The target was a DUF4262 domain-containing protein from Actinomycetospora. Its site consisted of several helical segments and neighbouring loops, and the binder was a nanobody (VHH).

Target sequence: MRDLVDRYGWALQFVDGDRVRSPWAYTVGLVRYGLPEFVVTGWEPERAGSLLNDTAHGVACHDERWEPGQQFRLADDTRVEVVELSRPDVHLTTAALLFPEERLRALQLVWSDGRRRWPWSARFNDRRGGQPVLGPRSARGTYRKPSRS

Starting nanobody: QVQLQESGGGLVQPGSSLRLSCAASGFDFSDSNMHWVRQAPGKGPEWVSIIRGSDGYTNYATSVKGRFSISRDNPSKTLYLQMNSLRPEDSAVYYCARIRGYLLRWGDDDGGYDYRGQGTQVTVSS

In silico complex, binder last:
Amino acid sequence: MRDLVDRYGWALQFVDGDRVRSPWAYTVGLVRYGLPEFVVTGWEPERAGSLLNDTAHGVACHDERWEPGQQFRLADDTRVEVVELSRPDVHLTTAALLFPEERLRALQLVWSDGRRRWPWSARFNDRRGGQPVLGPRSARGTYRKPSRS
Amino acid sequence: QVQLQESGGGLVQPGSSLRLSCAASGFDFSDSNMHWVRQAPGKGPEWVSIIRGSDGYTNYATSVKGRFSISRDNPSKTLYLQMNSLRPEDSAVYYCARIRGYLLRWGDDDGGYDYRGQGTQVTVSS
């Protein structure tokens, strides 16, 4: 993992799901740049990896910034809301292990389903759930592009 | 055309200091996050340090914290690495770099860091 982070600037850690647990993924290495790590739950690796790499590129290369409660849309019109993790040290174990001297902060990219419902709704994903949210929902979300400093 | 040119390396004794320079052109240097990366013979690249363009935030690999200092001069488009208390394990070719972004490690593998120069050799030996 460290070799990948040193070669590519960041790496992706994937955690497989099973019949009862949702798959999830997160970035590893952005913390070295004073940036939060990013998390997606409930998507298969290719889709989660694409969003995580796009987001990491934006913050590391283009000075994009994300705040809890911000919303944005993906190219396929999926809506995303940013949520800060309560316990990034517990969930992002590879990042915590590799960078114990860094202050670990993480943001989850919470996605809406095909009917524009959020996981806080009982109707999310046709009532099947499948997107654990690893922190409290922030104040009211808004549609906007990431800010640049 | 992006160009990066490293200089300031050499052969020195343990405990010595060196200052590396990187002359940059062909991109918006002041808005770019800049890194130092090093590569010893037979090893993969090792990230050394970052300085952010937006606010000047700096950080270092654990192996060099307290000994190395990164800085930049935006008007001259120059990046610096001050290396103090050099050790034999610091011997490597040093590169200045930008992160390329989007490149997945299993696709076309032209790396995550955008190296444009030949690097500068630092050799620390007794």
């Amino acid at each position: 993992m460290r070799d990948l982070v040193d070669r590519y600037g960041w790496a992706l850690q994937f955690v497989d799901g099973d019949r009862v647990r949702s798959p999830w993924a997160y970035t590893v290495g952005l913390v070295r740049y004073g940036l939060p790590e990013f998390v997606v739950t409930g998507w298969e690796p290719e889709r989660a990896g694409s969003l995580l790499n796009d987001t990491a590129h934006g913050v590391a290369c283009h000075d994009e910034r994300w705040e809890p409660g911000q919303q944005f849309r993906l190219a396929d019109d999926t809506r995303v809301e940013v949520v800060e993790l309560s316990r990034p040290d517990v969930h992002l174990t590879t990042a915590a292990l590799l960078f114990p001297e860094e202050r670990l902060r993480a943001l989850q990219l919470v996605w809406s389903d095909g009917r524009r419902r959020w996981p806080w709704s009982a109707r999310f994903n046709d009532r099947r759930g499948g997107q654990p949210v690893l922190g409290p929902r922030s104040a009211r979300g808004t549609y906007r592009k990431p800010s640049r400093s | 055309q992006v160009q990066l040119q490293e200089s300031g390396g050499g052969l020195v004794q343990p405990g010595s200091s060196l200052r590396l320079s990187c002359a940059a052109s062909g991109f918006d240097f002041s808005d770019s996050n800049m890194h130092w990366v090093r590569q010893a013979p037979g090893k993969g690249p090792e990230w050394v340090s970052i300085i952010r363009g937006s606010d000047g935030y700096t950080n270092y690999a654990t192996s060099v914290k307290g000994r190395f200092s990164i800085s930049r001069d935006n008007p001259s488009k120059t990046l610096y690495l001050q290396m103090n208390s050099l050790r034999p394990e610091d011997s490597a070719v040093y590169y200045c770099a930008r992160i390329r972004g989007y490149l997945l490690r299993w696709g076309d593998d032209d790396g995550g860091y955008d190296y444009r120069g030949q690097g500068t050799q630092v050799t620390v030996s007794s």

Structures and outcomes alike came from computation, not from laboratory measurement. Numbering is sequential along each chain rather than by an antibody scheme. All mutations were in the nanobody, each made on the best design so far, called the template.

At the start, nanobody H35, W47, I50, Y57 and I99 surrounded target Y33. Nanobody CDR2 hydrogen-bonded to the backbone around that tyrosine, while CDR3 reached target R7 to G9 and the helix carrying target N53, H57 and C61.

The first design, I50W + Y102S or, in arrow notation, I50→W + Y102→S, sent computed binding sharply down. In CDR2, I50 had rested against target Y33, and in CDR3, Y102 had covered target N53, D54 and H57. No reliable pose emerged. Tryptophan may have crowded one patch while serine left the other bare, but their effects could not be separated.

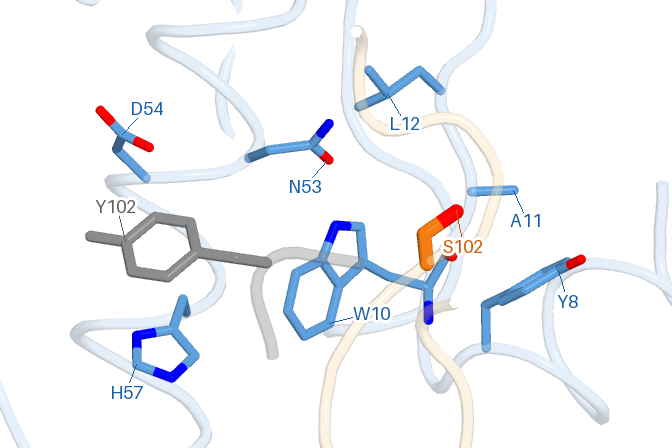
Y102→S is laid onto the template's pose near target N53, D54 and H57, with the old side chain gray, the new one orange and target residues blue. These views use one predicted model apiece and draw its polar contacts as dashes; the text follows the consensus of the predictions, so the two can differ.

R100→Q + G112→Q, both in CDR3, underperformed the template in silico. R100 had only grazed target H57, whereas Q100 hydrogen-bonded to it and also lay against target C61. Q112 lost the glycine's faint contact with target R7 and Y8. The pose shifted, and nanobody I99 left target Y33 and C61 for G9, which may have cost more than the new contacts returned.

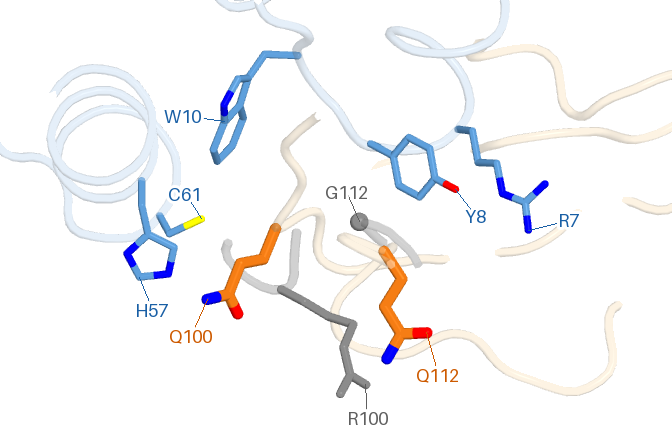
R100→Q + G112→Q is shown with target R7, Y8, H57 and C61.

With Y57→R + I99→S, computed binding went far down. Y57 in CDR2 had lain over target Y33 and G34, hydrogen-bonding to the latter's backbone, and I99 in CDR3 had bridged target Y33 and C61. The nanobody could no longer be placed confidently, plausibly because the target tyrosine had lost much of its nonpolar cover.

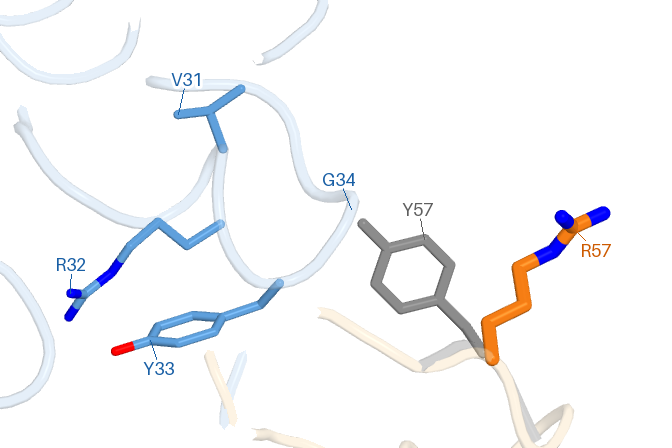
Y57→R is overlaid on the template's pose beside target R32, Y33 and G34.

The CDR3 pair G111→R + Y113→D lowered computed binding. Where G111 had brushed target Y8, arginine formed a salt bridge with target D54. Aspartate, however, kept neither Y113's packing against target R7 and G9 nor its hydrogen bond to target Y33. The pose moved, again taking nanobody I99 off target Y33 and C61, and the salt bridge apparently could not compensate.

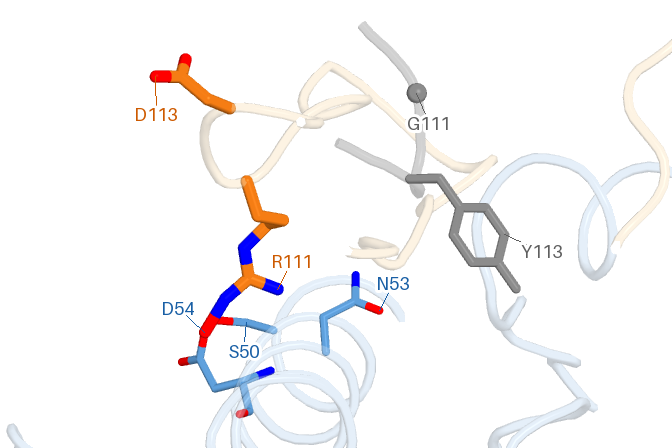
G111→R + Y113→D appears with target S50, N53 and D54, with the old binder laid onto the new pose.

Y57→S + G101→M underperformed heavily in silico and gave no dependable pose. Serine was probably too small to cover target Y33 and G34 as Y57 had. G101 in CDR3 had sat just within reach of target W10, H57 and C61, where methionine may not have fitted.

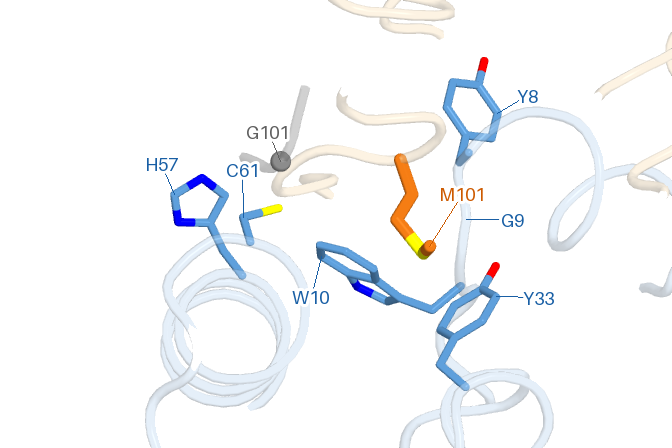
G101→M is superimposed on the template's pose among target W10, Y33, H57 and C61.

Computed binding dropped steeply for Y57→R + R105→I. Along with the CDR2 tyrosine, this replaced a CDR3 arginine that had leaned on target Y8. The placement became uncertain even though nanobody I99 was retained this time.

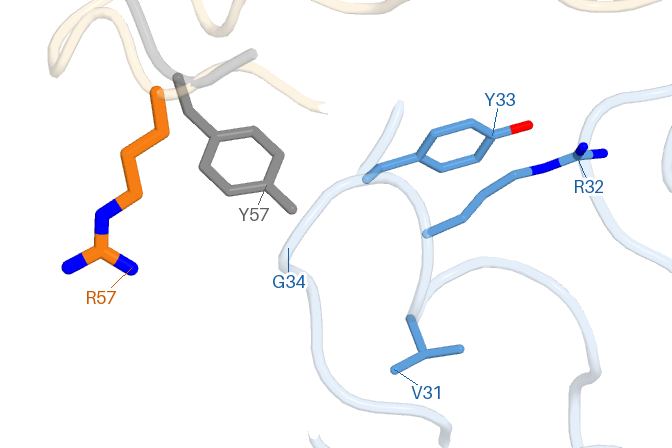
Y57→R is shown next to target V31 through G34.

Y57→E + L104→S fell far below the template in silico, without a credible pose. L104 in CDR3 had hardly reached target N53, so suspicion fell mainly on the loss of Y57. A negative side chain seemed no better suited to covering target Y33 and G34 than a positive one.

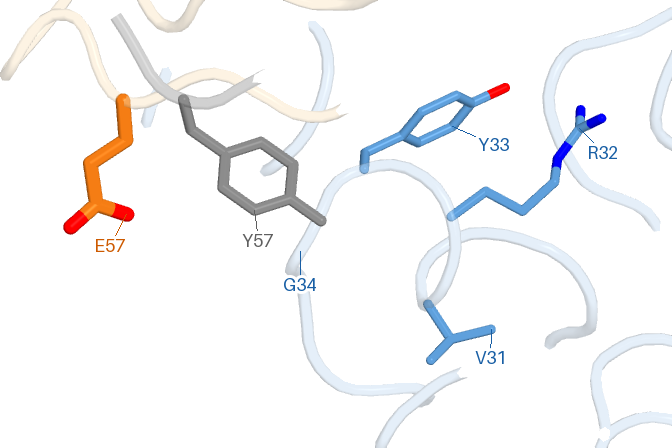
Y57→E is drawn beside target R32, Y33 and G34.

For Y57→H + R100→Q, computed binding went down greatly, and no trustworthy pose remained. Histidine kept a ring, but a smaller, more polar one that may not have matched tyrosine's reach to target G34. R100→Q, beside target H57, had allowed a pose earlier, which again pointed toward nanobody position 57.

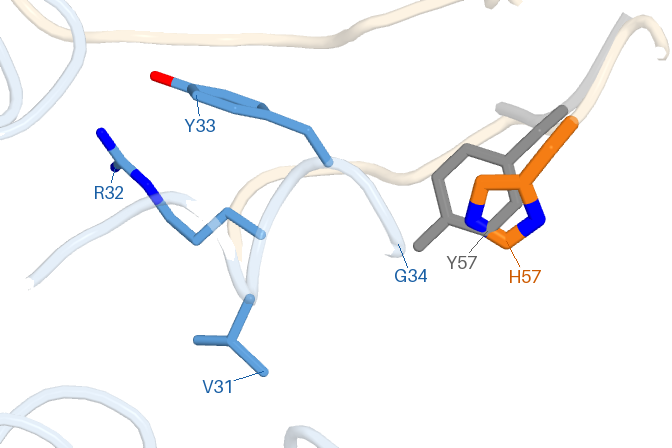
Y57→H appears alongside target R32, Y33 and G34.

Y57→R + G112→P underperformed by a wide margin in silico. Besides removing the tyrosine, it put rigid proline in CDR3 near target R7 and Y8, and the complex could not be modelled with confidence. Every design replacing nanobody Y57 had ended this way, suggesting that it was an anchor, although it was never mutated alone.

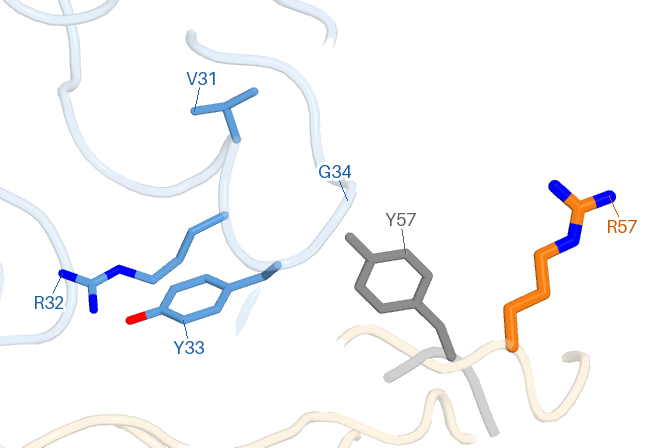
Y57→R is pictured with target V31, R32, Y33 and G34.

With R105→K + Y113→F, computed binding went up sharply, and this CDR3 pair became part of the template. K105 gave up arginine's contact with target Y8 and found no lasting partner. F113, lacking the hydroxyl, lost the hydrogen bond to target Y33 and packed against target D6 and G9 instead of R7 and G9. Burying a hydroxyl costs its interactions with water, so a plain ring may have suited this spot better, consistent with the poor showing of aspartate. Neither mutation was tested alone, however.

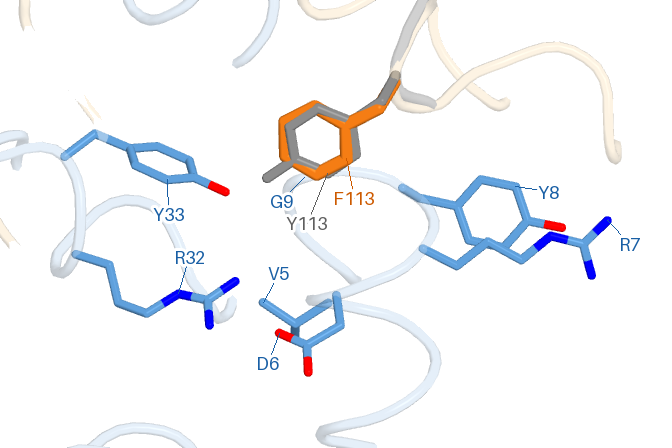
Y113→F is shown among target D6, R7, G9 and Y33.

D31→G + I50→L underperformed the new template in silico. In CDR1, G31 just reached target D63, where aspartate had made no stable contact, and nanobody N33 gained a hydrogen bond to that same residue. L50 met target Y33 as isoleucine had. These contacts did not explain the decline.

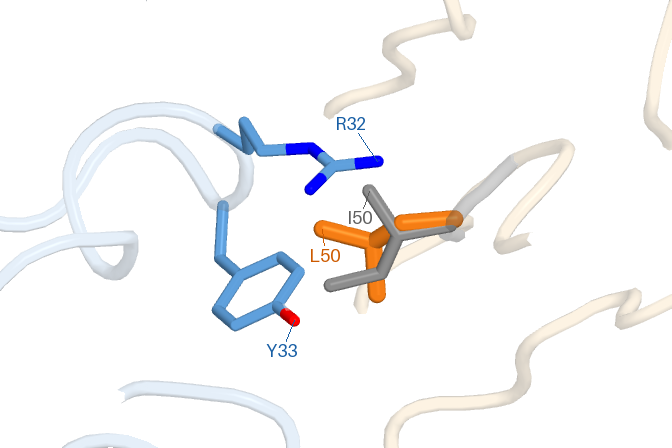
I50→L is drawn with target R32 and Y33.

N33→W + D109→Y brought computed binding a long way down. N33 in CDR1 had hydrogen-bonded to the backbone of target A60, whereas tryptophan simply pressed against target L35, A60 and D63. In CDR3, Y109 still touched target Y8 but lacked aspartate's hydrogen bond to it. Trading these bonds for bulk may have been costly, despite contacts gained elsewhere in CDR3.

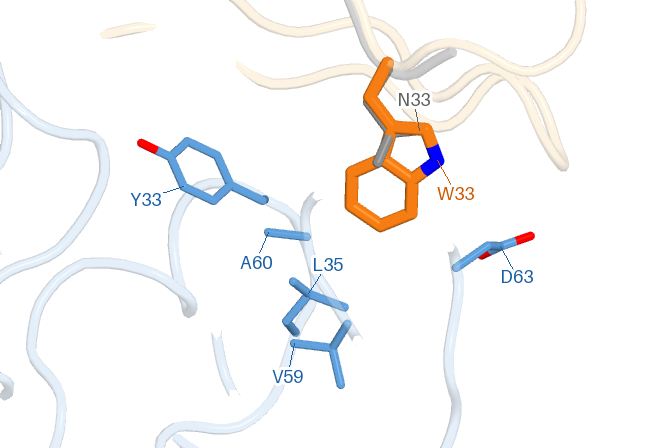
N33→W appears near target L35, A60 and D63.

Computed binding went down with S54→T + R100→S. T54 in CDR2 preserved serine's hydrogen bond to target D63 and added packing. S100 hydrogen-bonded through its backbone to target H57, where arginine had only skimmed target H57 and C61. The contacts offered no clear reason for the loss.

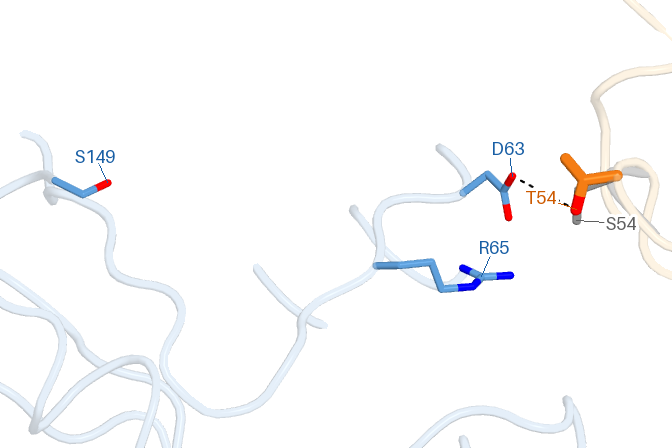
S54→T is shown beside target D63, R65 and S149.

D31→N + G112→P strongly underperformed in silico. Nanobody position 31 had no lasting target contact before or after. P112 settled against target Y8, which glycine had merely brushed, but the nanobody's framework P45 lost its contact with target R7. Proline may have restricted a backbone that needed glycine's freedom.

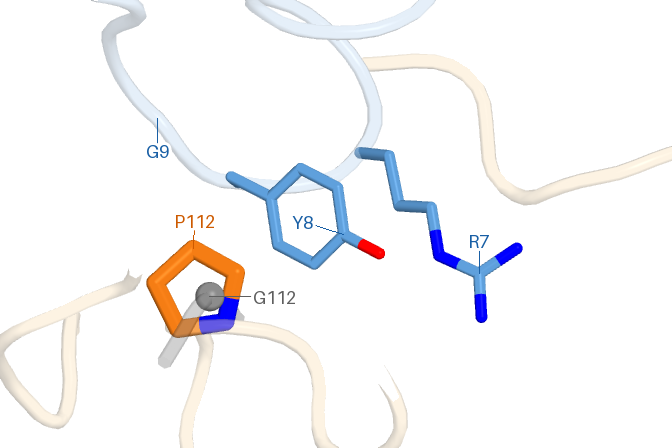
G112→P is pictured next to target R7, Y8 and G9.

The CDR3 combination R100→Y + K105→H reduced computed binding. Tyrosine lost arginine's light touch on target H57 and C61, while histidine, like lysine, held no steady contact. So small a change at the interface left the result largely unexplained.

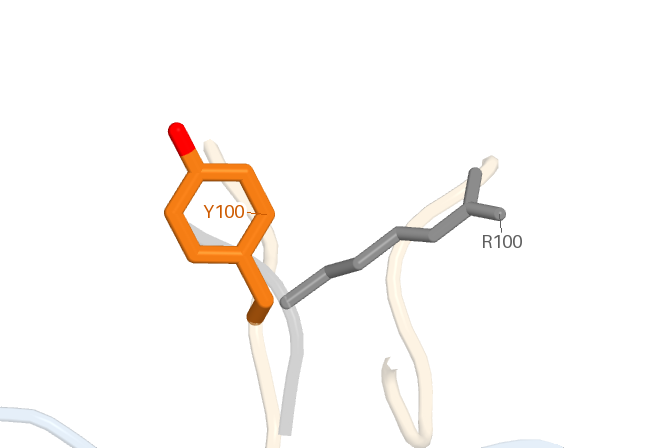
R100→Y is shown with no target residue close enough to draw.

I99→L + W106→P outperformed the template in silico, and both CDR3 mutations were carried forward. L99 kept isoleucine's contacts with target W10, Y33 and C61 and added target G9. P106 gave up tryptophan's packing against target F14 and P45. Leucine branches farther from the backbone and may have filled its pocket better, though proline's effect on loop shape could equally have contributed.

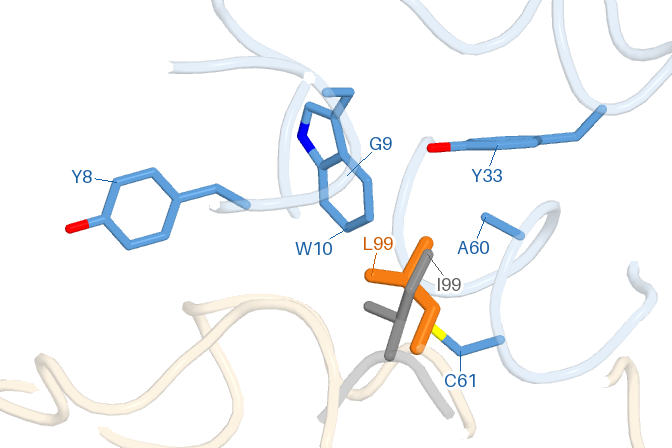
I99→L is drawn among target G9, W10, Y33 and C61.

With R100→S + G112→N, computed binding went steeply down. In this template R100 had a backbone hydrogen bond to target H57, while S100 only grazed target H57 and C61. N112 turned glycine's faint contact into packing on target Y8 and a hydrogen bond to its backbone. Meanwhile nanobody L99 came away from target G9 and Y33, suggesting that central packing mattered more than the added contact.

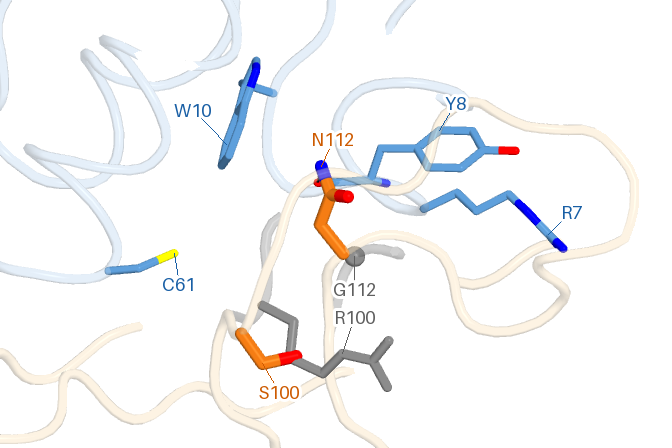
R100→S + G112→N appears with target R7, Y8, W10 and C61.

The best design overall carried I99→L + R105→K + W106→P + Y113→F. It far outperformed the starting nanobody in silico, and its interface was predicted with confidence.

Final sequence: QVQLQESGGGLVQPGSSLRLSCAASGFDFSDSNMHWVRQAPGKGPEWVSIIRGSDGYTNYATSVKGRFSISRDNPSKTLYLQMNSLRPEDSAVYYCARLRGYLLKPGDDDGGFDYRGQGTQVTVSS

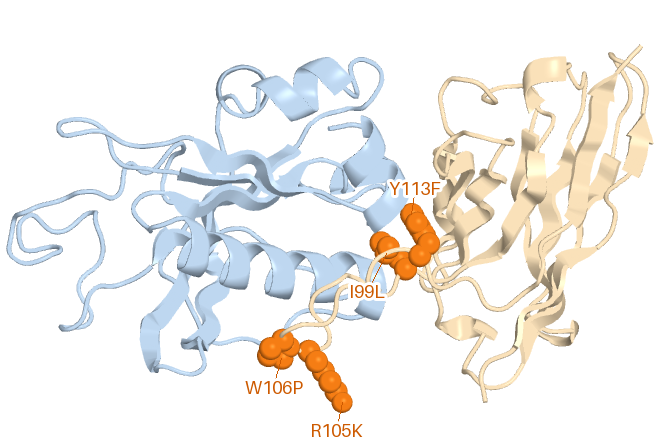
The whole final complex is shown with the target pale blue, the nanobody pale orange and the side chains that differ from the start as orange spheres.

The predictions favored a binder that enclosed target Y33 with aromatic and aliphatic side chains, here H35, W47, I50, Y57 and L99. Tyrosine at binder position 57 appeared especially important, combining packing with a hydrogen bond to the target backbone. In CDR3 they favored leucine at 99 and phenylalanine at 113, both against target G9, although each arrived with a partner mutation. Around this core, the best design kept polar contacts: binder R52 and N59 to the backbone around target Y33, binder N33 to the backbone of target A60, binder S54 to target D63, and positively charged binder K65 to target E101 and E102.

On the evidence of paired mutations, the predictions disfavored replacing binder Y57, R100 or G112, putting tryptophan at binder position 33 or 50, and placing an acid at 113. Whenever binder residue 99 came away from target Y33, computed binding went down, even with new hydrogen bonds or a salt bridge elsewhere.